The target is a nicotinamidase from Chloroflexota.

Target sequence: MVSVVNQKETLSFLAHLDDWIQNLPTKKLKDLVVNPEKTAIISVDVIKGFCFIGPLASPRVAGIVDPIVVLMERAWDAGIRHIILSQDTHEPDAEEFGAWPPHCIRGTEESETVDEIRQLPFFNQMMILEKNSIASGLHHDLQQWVLDHTGVENYIVVGDCSDLCTYQLAMFLRLDANERQMKRNVLVPENCVQTYEMSMALAKEVGAYAHPGDLMHEFFLYHMALNGIEVIKAIE

Starting minibinder: SRLRRMIRRLLREAMELIEYLRENSDDDRVDRFEDIARDIAREVDDDDISDDELEELYEELHAIYIYASFKKYRQ

Folding the sequences together gives this model.
């Protein structure tokens, strides 16, 4: 078999990705709240259907819930008020189900925000956006919110999955600012994002696409950084 | 553990889908899927099982659930 990919350099690059992830800098919350009105948090798909129940739930993804809750609590205490929850809420016959099993259907438990976020005292002040695709940026209400809040210069993006909905949201915010010539920082704390695992062996067994979760997580975070998104380890 | 609770819930849902496929299709994977699910049901309650092993059980069960969900949806 003739390989198009240089295998030696590819393995070296994968080692570079591991080192890059392990050496991500932290950012102090205090630096983001000099003027808290200029900072927003957008959380994507931190819902029961991706964390705990149903065909697309992942224990890897469930691990981001606690860090996200801590971040939201600290952000609120520091004066941040722009908190948006972009959440899969599909119609029962959604076109997306051609590529994914039915999930997060409107009115089902899978579409509910995780209890840890719902139980926050300020939950009722969060803006919930119901989306029917992986691309939050296609949602008219998100587009309009961003246009109405040009004073927001820092967008903290958290949630799942790193290479799918999170990637789409972070890229939308970065590229929208590029297109419109706007000052904007898109910040992705690695400890608040994650993706699922589907091994090669299991994918073949059940007729699914393989999905090496560690690789997809690291590579898409790197790709965000390549595009000017600020990828960090955590907000301390 | 949260992971054990996730496995037990997914196991219940997967067995329902496997039974649906047994009653509503000629899918030749049903017997194998049922055997895998029964093995996971025995292993998930093992006190000595590691978190890495639990994650492997979840991933295997998750793959079965995805397949069965697609199969049912497309009927």
């Amino acid at each position: 078999m003739v390989s198009v990919v240089n295998q030696k350099e590819t393995l070296s690059f994968l080692a570079h990705l591991d080192d890059w992830i392990q050496n991500l800098p932290t950012k102090k919350l205090k630096d983001l709240v000099v003027n808290p009105e200029k900072t927003a948090i957008i959380s994507v798909d931190v819902i029961k259907g991706f964390c705990f129940i149903g065909p697309l739930a992942s224990p890897r993804v469930a691990g981001i819930v606690d860090p996200i809750v801590v971040l939201m609590e600290r952000a609120w205490d520091a004066g941040i008020r722009h908190i948006i929850l972009s959440q899969d809420t599909h119609e029962p016959d959604a076109e997306e189900f051609g590529a994914w099993p039915p999930h997060c259907i409107r009115g089902t438990e899978e579409s509910e925000t995780v209890d840890e976020i719902r139980q926050l005292p300020f939950f009722n002040q969060m803006m919930i956006l119901e989306k029917n695709s992986i691309a939050s940026g296609l949602h008219h209400d998100l587009q309009q919110w961003v246009l109405d809040h040009t004073g927001v210069e820092n967008y903290i993006v958290v949630g799942d999955c790193s290479d799918l909905c999170t990637y789409q949201l972070a890229m939308f915010l970065r590229l929208d600012a590029n297109e419109r010539q706007m000052k904007r920082n898109v910040l992705v704390p690695e400890n608040c994002v994650q993706t699922y695992e589907m091994s090669m062996a299991l994918a073949k067994e059940v007729g699914a696409y393989a999905h090496p979760g560690d690789l997809m997580h690291e590579f898409f975070l790197y790709h965000m950084a390549l595009n000017g998104i600020e990828v960090i380890k955590a907000i301390e | 553990s949260r992971l054990r609770r996730m496995i037990r819930r997914l196991l219940r849902e997967a067995m329902e889908l496997i039974e649906y496929l047994r009653e509503n299709s000629d899918d030749d994977r049903v017997d194998r899927f049922e055997d895998i699910a029964r093995d996971i049901a025995r292993e998930v309650d093992d006190d000595d099982i590691s978190d890495d092993e639990l994650e492997e059980l979840y991933e295997e069960l998750h793959a079965i659930y995805i397949y069965a969900s697609f199969k049912k949806y497309r009927q």

All structures here are computed models of target and binder together, and the binding outcomes are predictions drawn from them, not measurements.

## Position 62

The first variant changed histidine 62, in the binder's third helix, to asparagine. The starting design had no reliable placement on the target, so the histidine had no contacts to assign. In silico, the variant outperformed the start by a wide margin and became the best design so far. Asn62 hydrogen-bonded to the backbone of the target's Pro55. A compact amide may fit against this loop more easily than a histidine ring, helping to locate the helix.

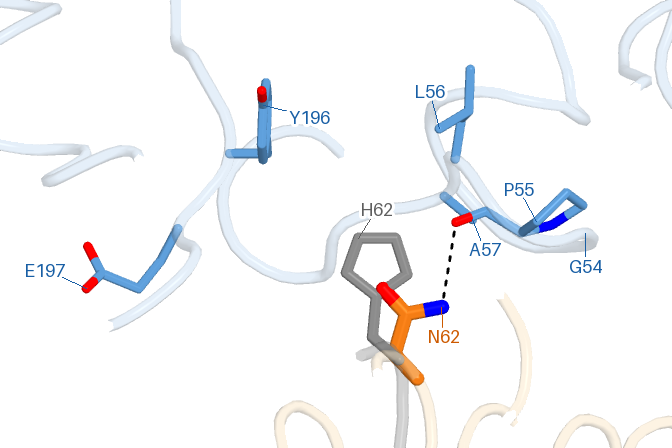
Histidine 62 (gray) to asparagine (orange), with target residues in blue, including Pro55, Leu56 and Glu197. Here and below, any dashes link polar atoms that lie close in one sampled model; the text counts only contacts that most of the models share.

## Positions 66 and 67

Two third-helix mutations came together: isoleucine 66 to leucine and tyrosine 67 to arginine. Ile66 had rested on the target's Pro55 and Pro101, and Tyr67 on its Val206. The pair underperformed badly in silico and was dropped. The binder no longer settled into a credible position. A charge beside valine could be costly, as could leucine's different branching, but the two cannot be separated here.

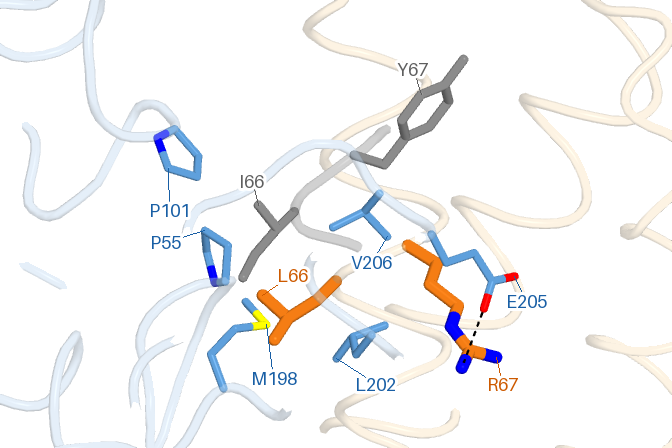
Isoleucine 66 to leucine and tyrosine 67 to arginine, with target Pro55, Pro101 and Val206.

## Position 70

Further along that helix, phenylalanine 70, which lay against the target's Ala99, Trp100 and Pro101, went to arginine. This variant heavily underperformed the best design so far in silico, and its docking became uncertain. That largely nonpolar patch probably suits a flat hydrophobic ring much better than a flexible, charged chain, and the phenylalanine stayed.

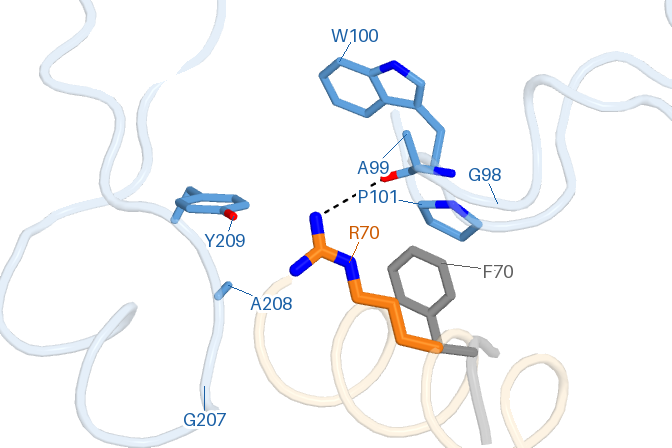
Phenylalanine 70 to arginine, beside target Ala99, Trp100 and Pro101.

## Position 66

Isoleucine 66, in contact with the target's Pro55 and Pro101, was changed to tyrosine. The variant outperformed in silico and was carried forward. Tyr66 kept Pro101 and reached the target's Leu56 and Ala208, while the binder's Ser69 picked up Pro55. The longer aromatic side chain seems to span the space between these loops more fully.

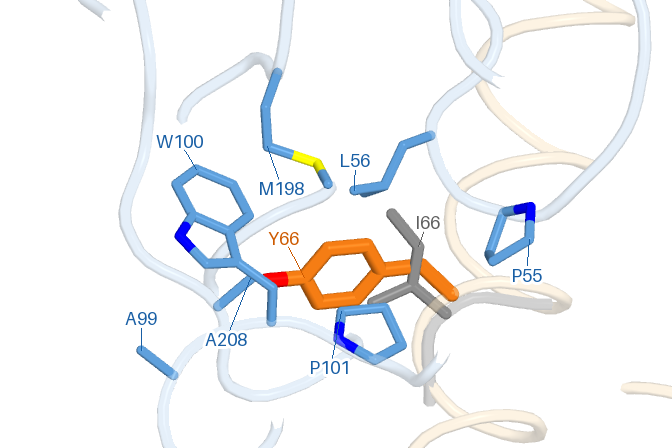
Isoleucine 66 to tyrosine, among target Pro55, Leu56, Pro101 and Ala208.

## Positions 6 and 66

Methionine 6 to phenylalanine, in the first helix, was paired with tyrosine 66 to leucine. Met6 had touched the target's Phe52 and Pro59, and Tyr66 its Leu56, Pro101 and Ala208. The result underperformed sharply in silico and was discarded. No dependable binding arrangement emerged. Leucine probably lacks the tyrosine's reach, and it had now appeared in two unsuccessful pairs, although a rigid ring at position 6 could also be responsible.

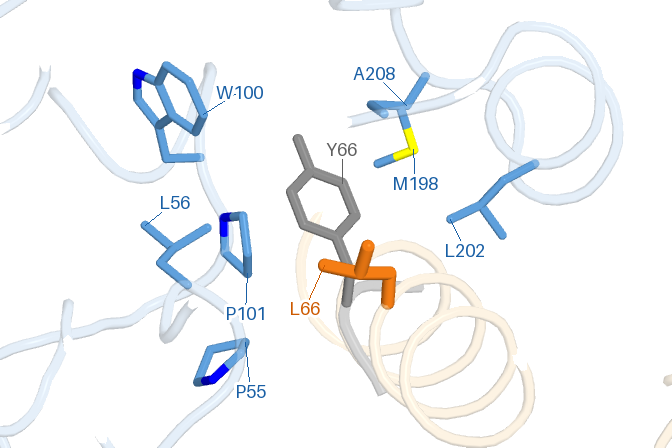
Tyrosine 66 to leucine, with target Leu56, Pro101 and Ala208.

## Position 2

Arginine 2, at the start of the first helix, became glutamine. It had leaned on the target's Phe52 and formed a salt bridge with its Glu116. In silico the variant matched the best design so far, without replacing it. Gln2 retained the Phe52 contact, and the lost salt bridge apparently mattered little, as is common for exposed ion pairs.

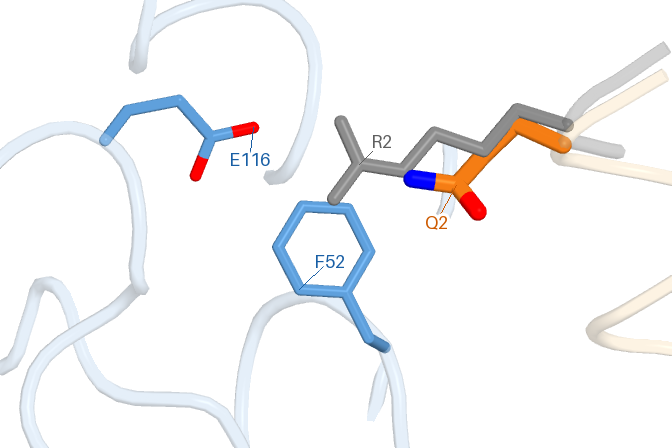
Arginine 2 to glutamine, near target Phe52 and Glu116.

## Position 58

In the third helix, tyrosine 58 was changed to phenylalanine. Tyr58 had lain against the target's Ala57 and Pro59 and hydrogen-bonded to the Ala57 backbone. Performance in silico was about the same, so tyrosine remained. Phe58 preserved the ring contacts, and the binder's Phe33 met the target's Glu205. The hydroxyl's hydrogen bond appeared dispensable.

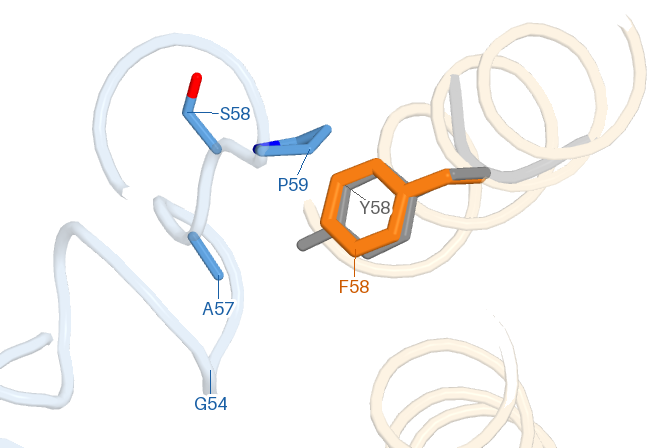
Tyrosine 58 to phenylalanine, beside target Ala57 and Pro59.

## Position 60

Glutamate 60, a third-helix residue resting on the target's Leu202, was shortened to alanine. The variant held level in silico and was not kept. Ala60 only grazed Leu202, while the binder's Phe33 gained contact with the target's Val206. The glutamate was probably contributing little.

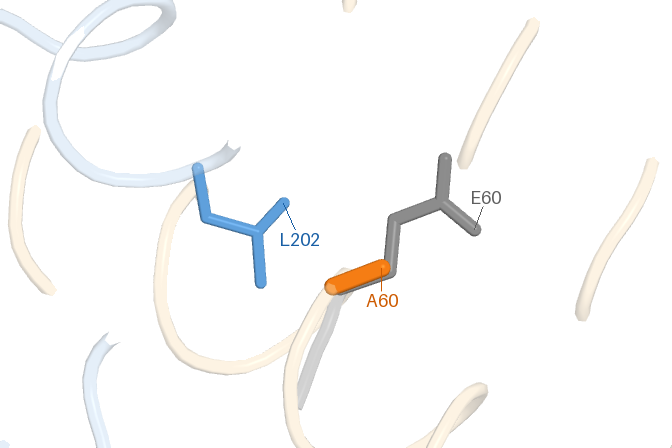
Glutamate 60 to alanine, next to target Leu202.

## Positions 60 and 65

This variant combined glutamate 60 to phenylalanine with tyrosine 65 to tryptophan. Glu60 had touched the target's Leu202, and Tyr65 had covered its Gly54 and Pro55. Together they underperformed severely in silico, and neither was retained. Both new rings met the same target residues as their predecessors, so the contacts do not explain the drop. Excess bulk at either site is one possibility.

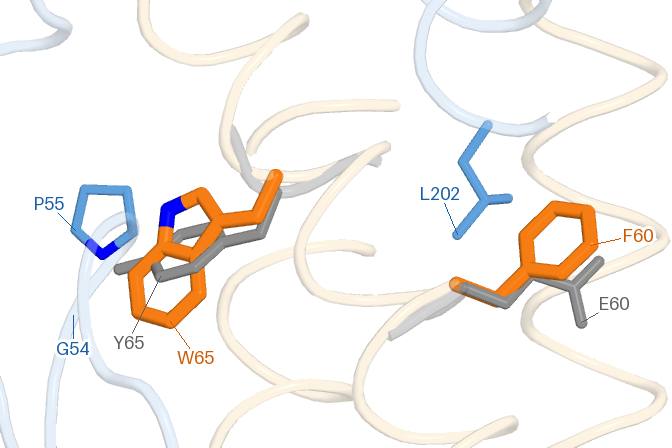
Tyrosine 65 to tryptophan and glutamate 60 to phenylalanine, with target Gly54, Pro55 and Leu202.

## Positions 2 and 10

Arginine 2 to glutamine returned alongside leucine 10 to asparagine, also in the first helix. Arg2 had engaged the target's Phe52 and Glu116, whereas Leu10 had no consistent partner on the target. This combination outperformed the best design so far in silico, and both mutations were carried forward.

Asn10 hydrogen-bonded to the backbone of the target's Phe52 and Gly54, and Gln2 only brushed Phe52. Elsewhere, the binder's Phe33 gained the target's Glu205 and Val206, while its Glu60 left Leu202. Since the glutamine alone had been neutral, the asparagine was the likelier cause, its amide satisfying backbone groups that leucine could not.

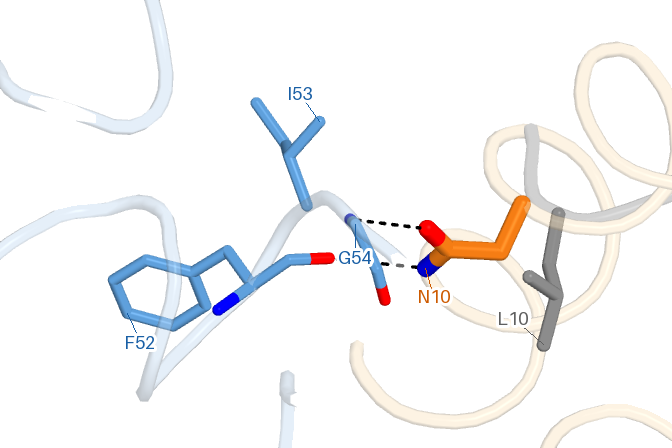
Leucine 10 to asparagine, beside target Phe52, Ile53 and Gly54.

## Position 24

Asparagine 24, a first-helix residue with no regular target contact, became arginine. The variant neither outperformed nor underperformed in silico and was set aside. Arg24 also stayed clear of the target, presumably leaving its charge nothing to pair with there.

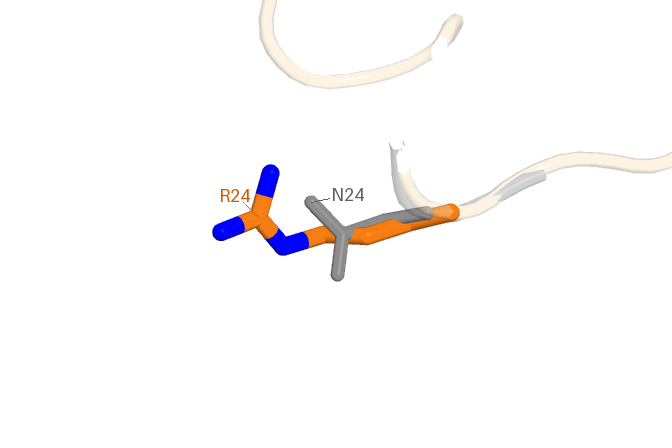
Asparagine 24 to arginine, with no target residue close enough to draw.

## Positions 52 and 59

In the binder's third helix, aspartate 52 went to alanine and glutamate 59 to aspartate. Asp52 lay away from the interface, and Glu59 skimmed the target's Glu197 and Leu202. The outcome in silico was essentially unchanged, and neither was adopted. Ala52 remained out of contact and Asp59 just reached Leu202, suggesting that both sites were peripheral.

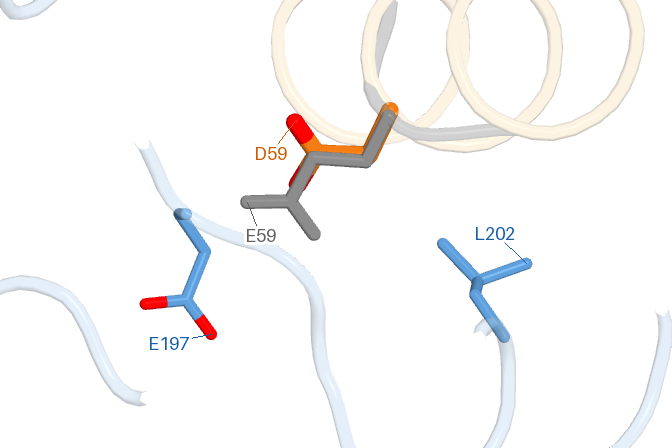
Glutamate 59 to aspartate, near target Glu197 and Leu202.

## Position 15

Methionine 15, in the first helix and without a lasting target contact, was changed to leucine. This came out on a par with the best design so far in silico, and methionine stayed. Leu15 did not engage the target either, as might be expected of a conservative swap outside the interface.

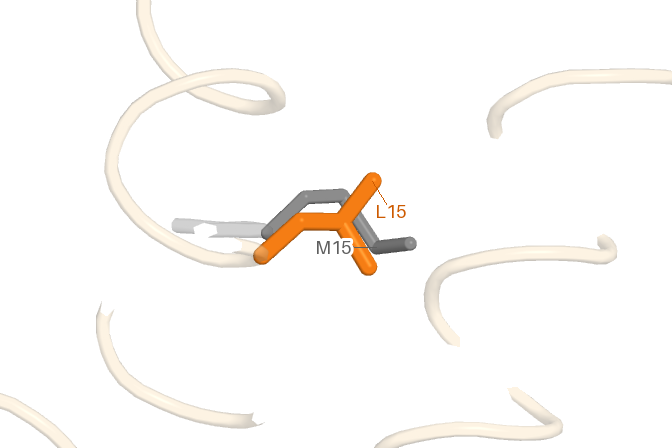
Methionine 15 to leucine, with no target residue within drawing range.

## Positions 9 and 59

Arginine 9 to leucine was tested with glutamate 59 to aspartate. The first-helix Arg9 had lain against the target's Ile53 and made a salt bridge to its Glu109; Glu59 had lightly touched its Glu197 and Leu202. No clear difference emerged in silico, so the pair was left behind. Leu9 kept Ile53, which the binder's Asn10 now also touched, and Asp59 kept the glancing contacts. Again a salt bridge seemed expendable, perhaps offset by nonpolar contact.

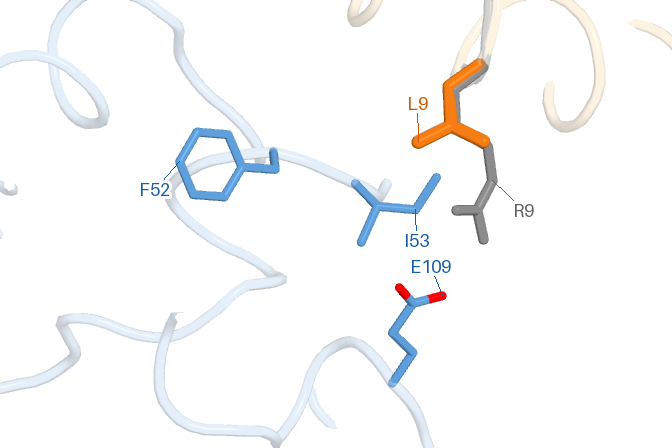
Arginine 9 to leucine, with target Phe52, Ile53 and Glu109.

## Positions 62 and 70

Asparagine 62 became tryptophan and phenylalanine 70 became glutamate. Asn62 had bonded to the target's Pro55 backbone, and Phe70 had covered its loop from Gly98 to Pro101. In silico the variant underperformed by a large margin and was rejected.

Trp62 kept the hydrogen bond and added the target's Tyr196, Glu197 and Met198, but Glu70 held only Pro101. The binder's Tyr66 gained Met198 as its Ala63 lost it, and its Phe33 left the target's Glu205 and Val206. The earlier arginine result makes a charge at position 70 suspect, though the bulky tryptophan may also have shifted the binder.

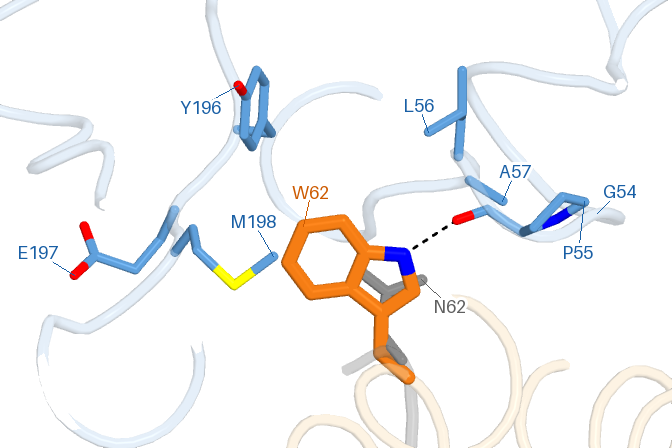
Asparagine 62 to tryptophan, among target Pro55, Tyr196, Glu197 and Met198.

## Positions 32 and 74

Arginine 32 to tyrosine, in the second helix, accompanied arginine 74 to alanine, in the third. Arg32 had formed a salt bridge with the target's Glu205, and Arg74 a hydrogen bond to its Gly98 backbone. The variant performed comparably in silico and was not taken up. Tyr32 lay against Glu205 and hydrogen-bonded to it, while Ala74 lost touch with the target. The binder's Asn10 and Tyr66 gained the target's Ile53 and Met198, respectively. Either the arginines mattered little or gains and losses cancelled.

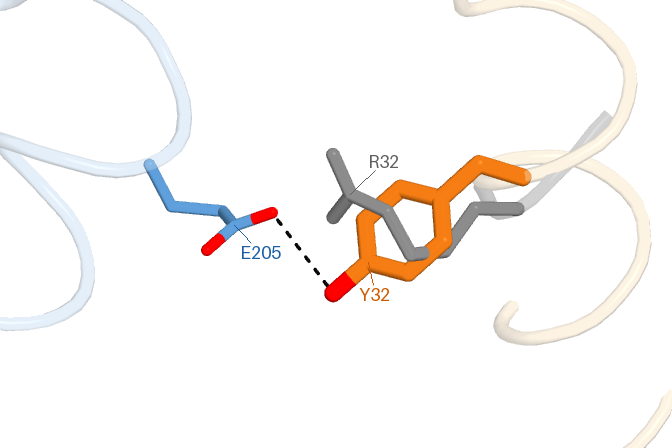
Arginine 32 to tyrosine, beside target Glu205.

## Position 63

Alanine 63, on the third helix against the target's Met198, Leu202 and Val206, was enlarged to isoleucine. It underperformed in silico, and alanine was retained. Ile63 touched the same residues and the binder's Tyr66 gained Met198, but its Phe33 lost the target's Glu205. The branched side chain probably crowded a spot where a methyl group already fitted.

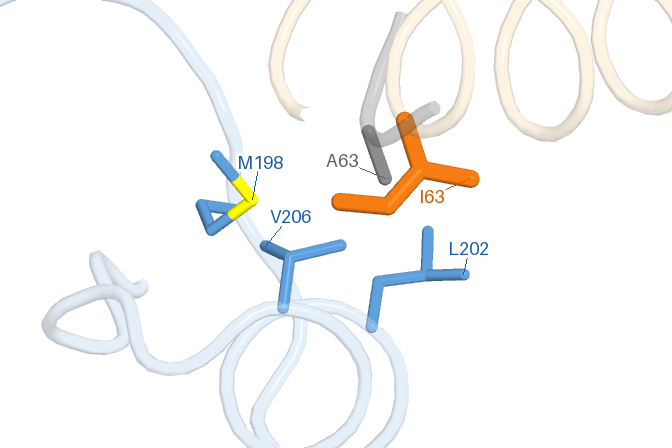
Alanine 63 to isoleucine, against target Met198, Leu202 and Val206.

## What this target wants

The best design overall carried arginine 2 to glutamine, leucine 10 to asparagine, histidine 62 to asparagine and isoleucine 66 to tyrosine. It far outperformed the start in silico, with a confidently predicted interface.

Final sequence: SQLRRMIRRNLREAMELIEYLRENSDDDRVDRFEDIARDIAREVDDDDISDDELEELYEELNAIYYYASFKKYRQ

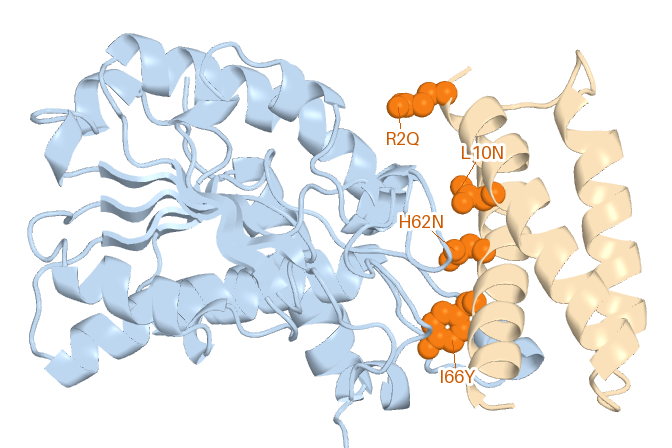
The final complex, with the target in pale blue, the binder in pale orange and the mutated side chains as orange spheres.

The predictions favor small amides at binder positions 10 and 62, where they can hydrogen-bond to the backbone of the target's Phe52 to Pro55 stretch. They also favor an aromatic face on the third helix: Tyr66 between the target's Leu56, Pro101 and Ala208, Phe70 over its Gly98 to Pro101 loop, and tyrosine or phenylalanine at 58 against its Ala57 and Pro59. Position 63 is best kept small. The binder's Met6, Tyr65 and Tyr67 make nonpolar contacts that look worth preserving, although each was changed only in a pair.

The salt bridges from binder positions 2, 9 and 32 appeared replaceable, and positions 15, 24, 52 and 59 tolerated the mutations tried. The models argue against a charge at 70 and a branched, larger residue at 63. Less certainly, they also disfavor leucine at 66, arginine at 67 and larger rings at 6, 60, 62 or 65.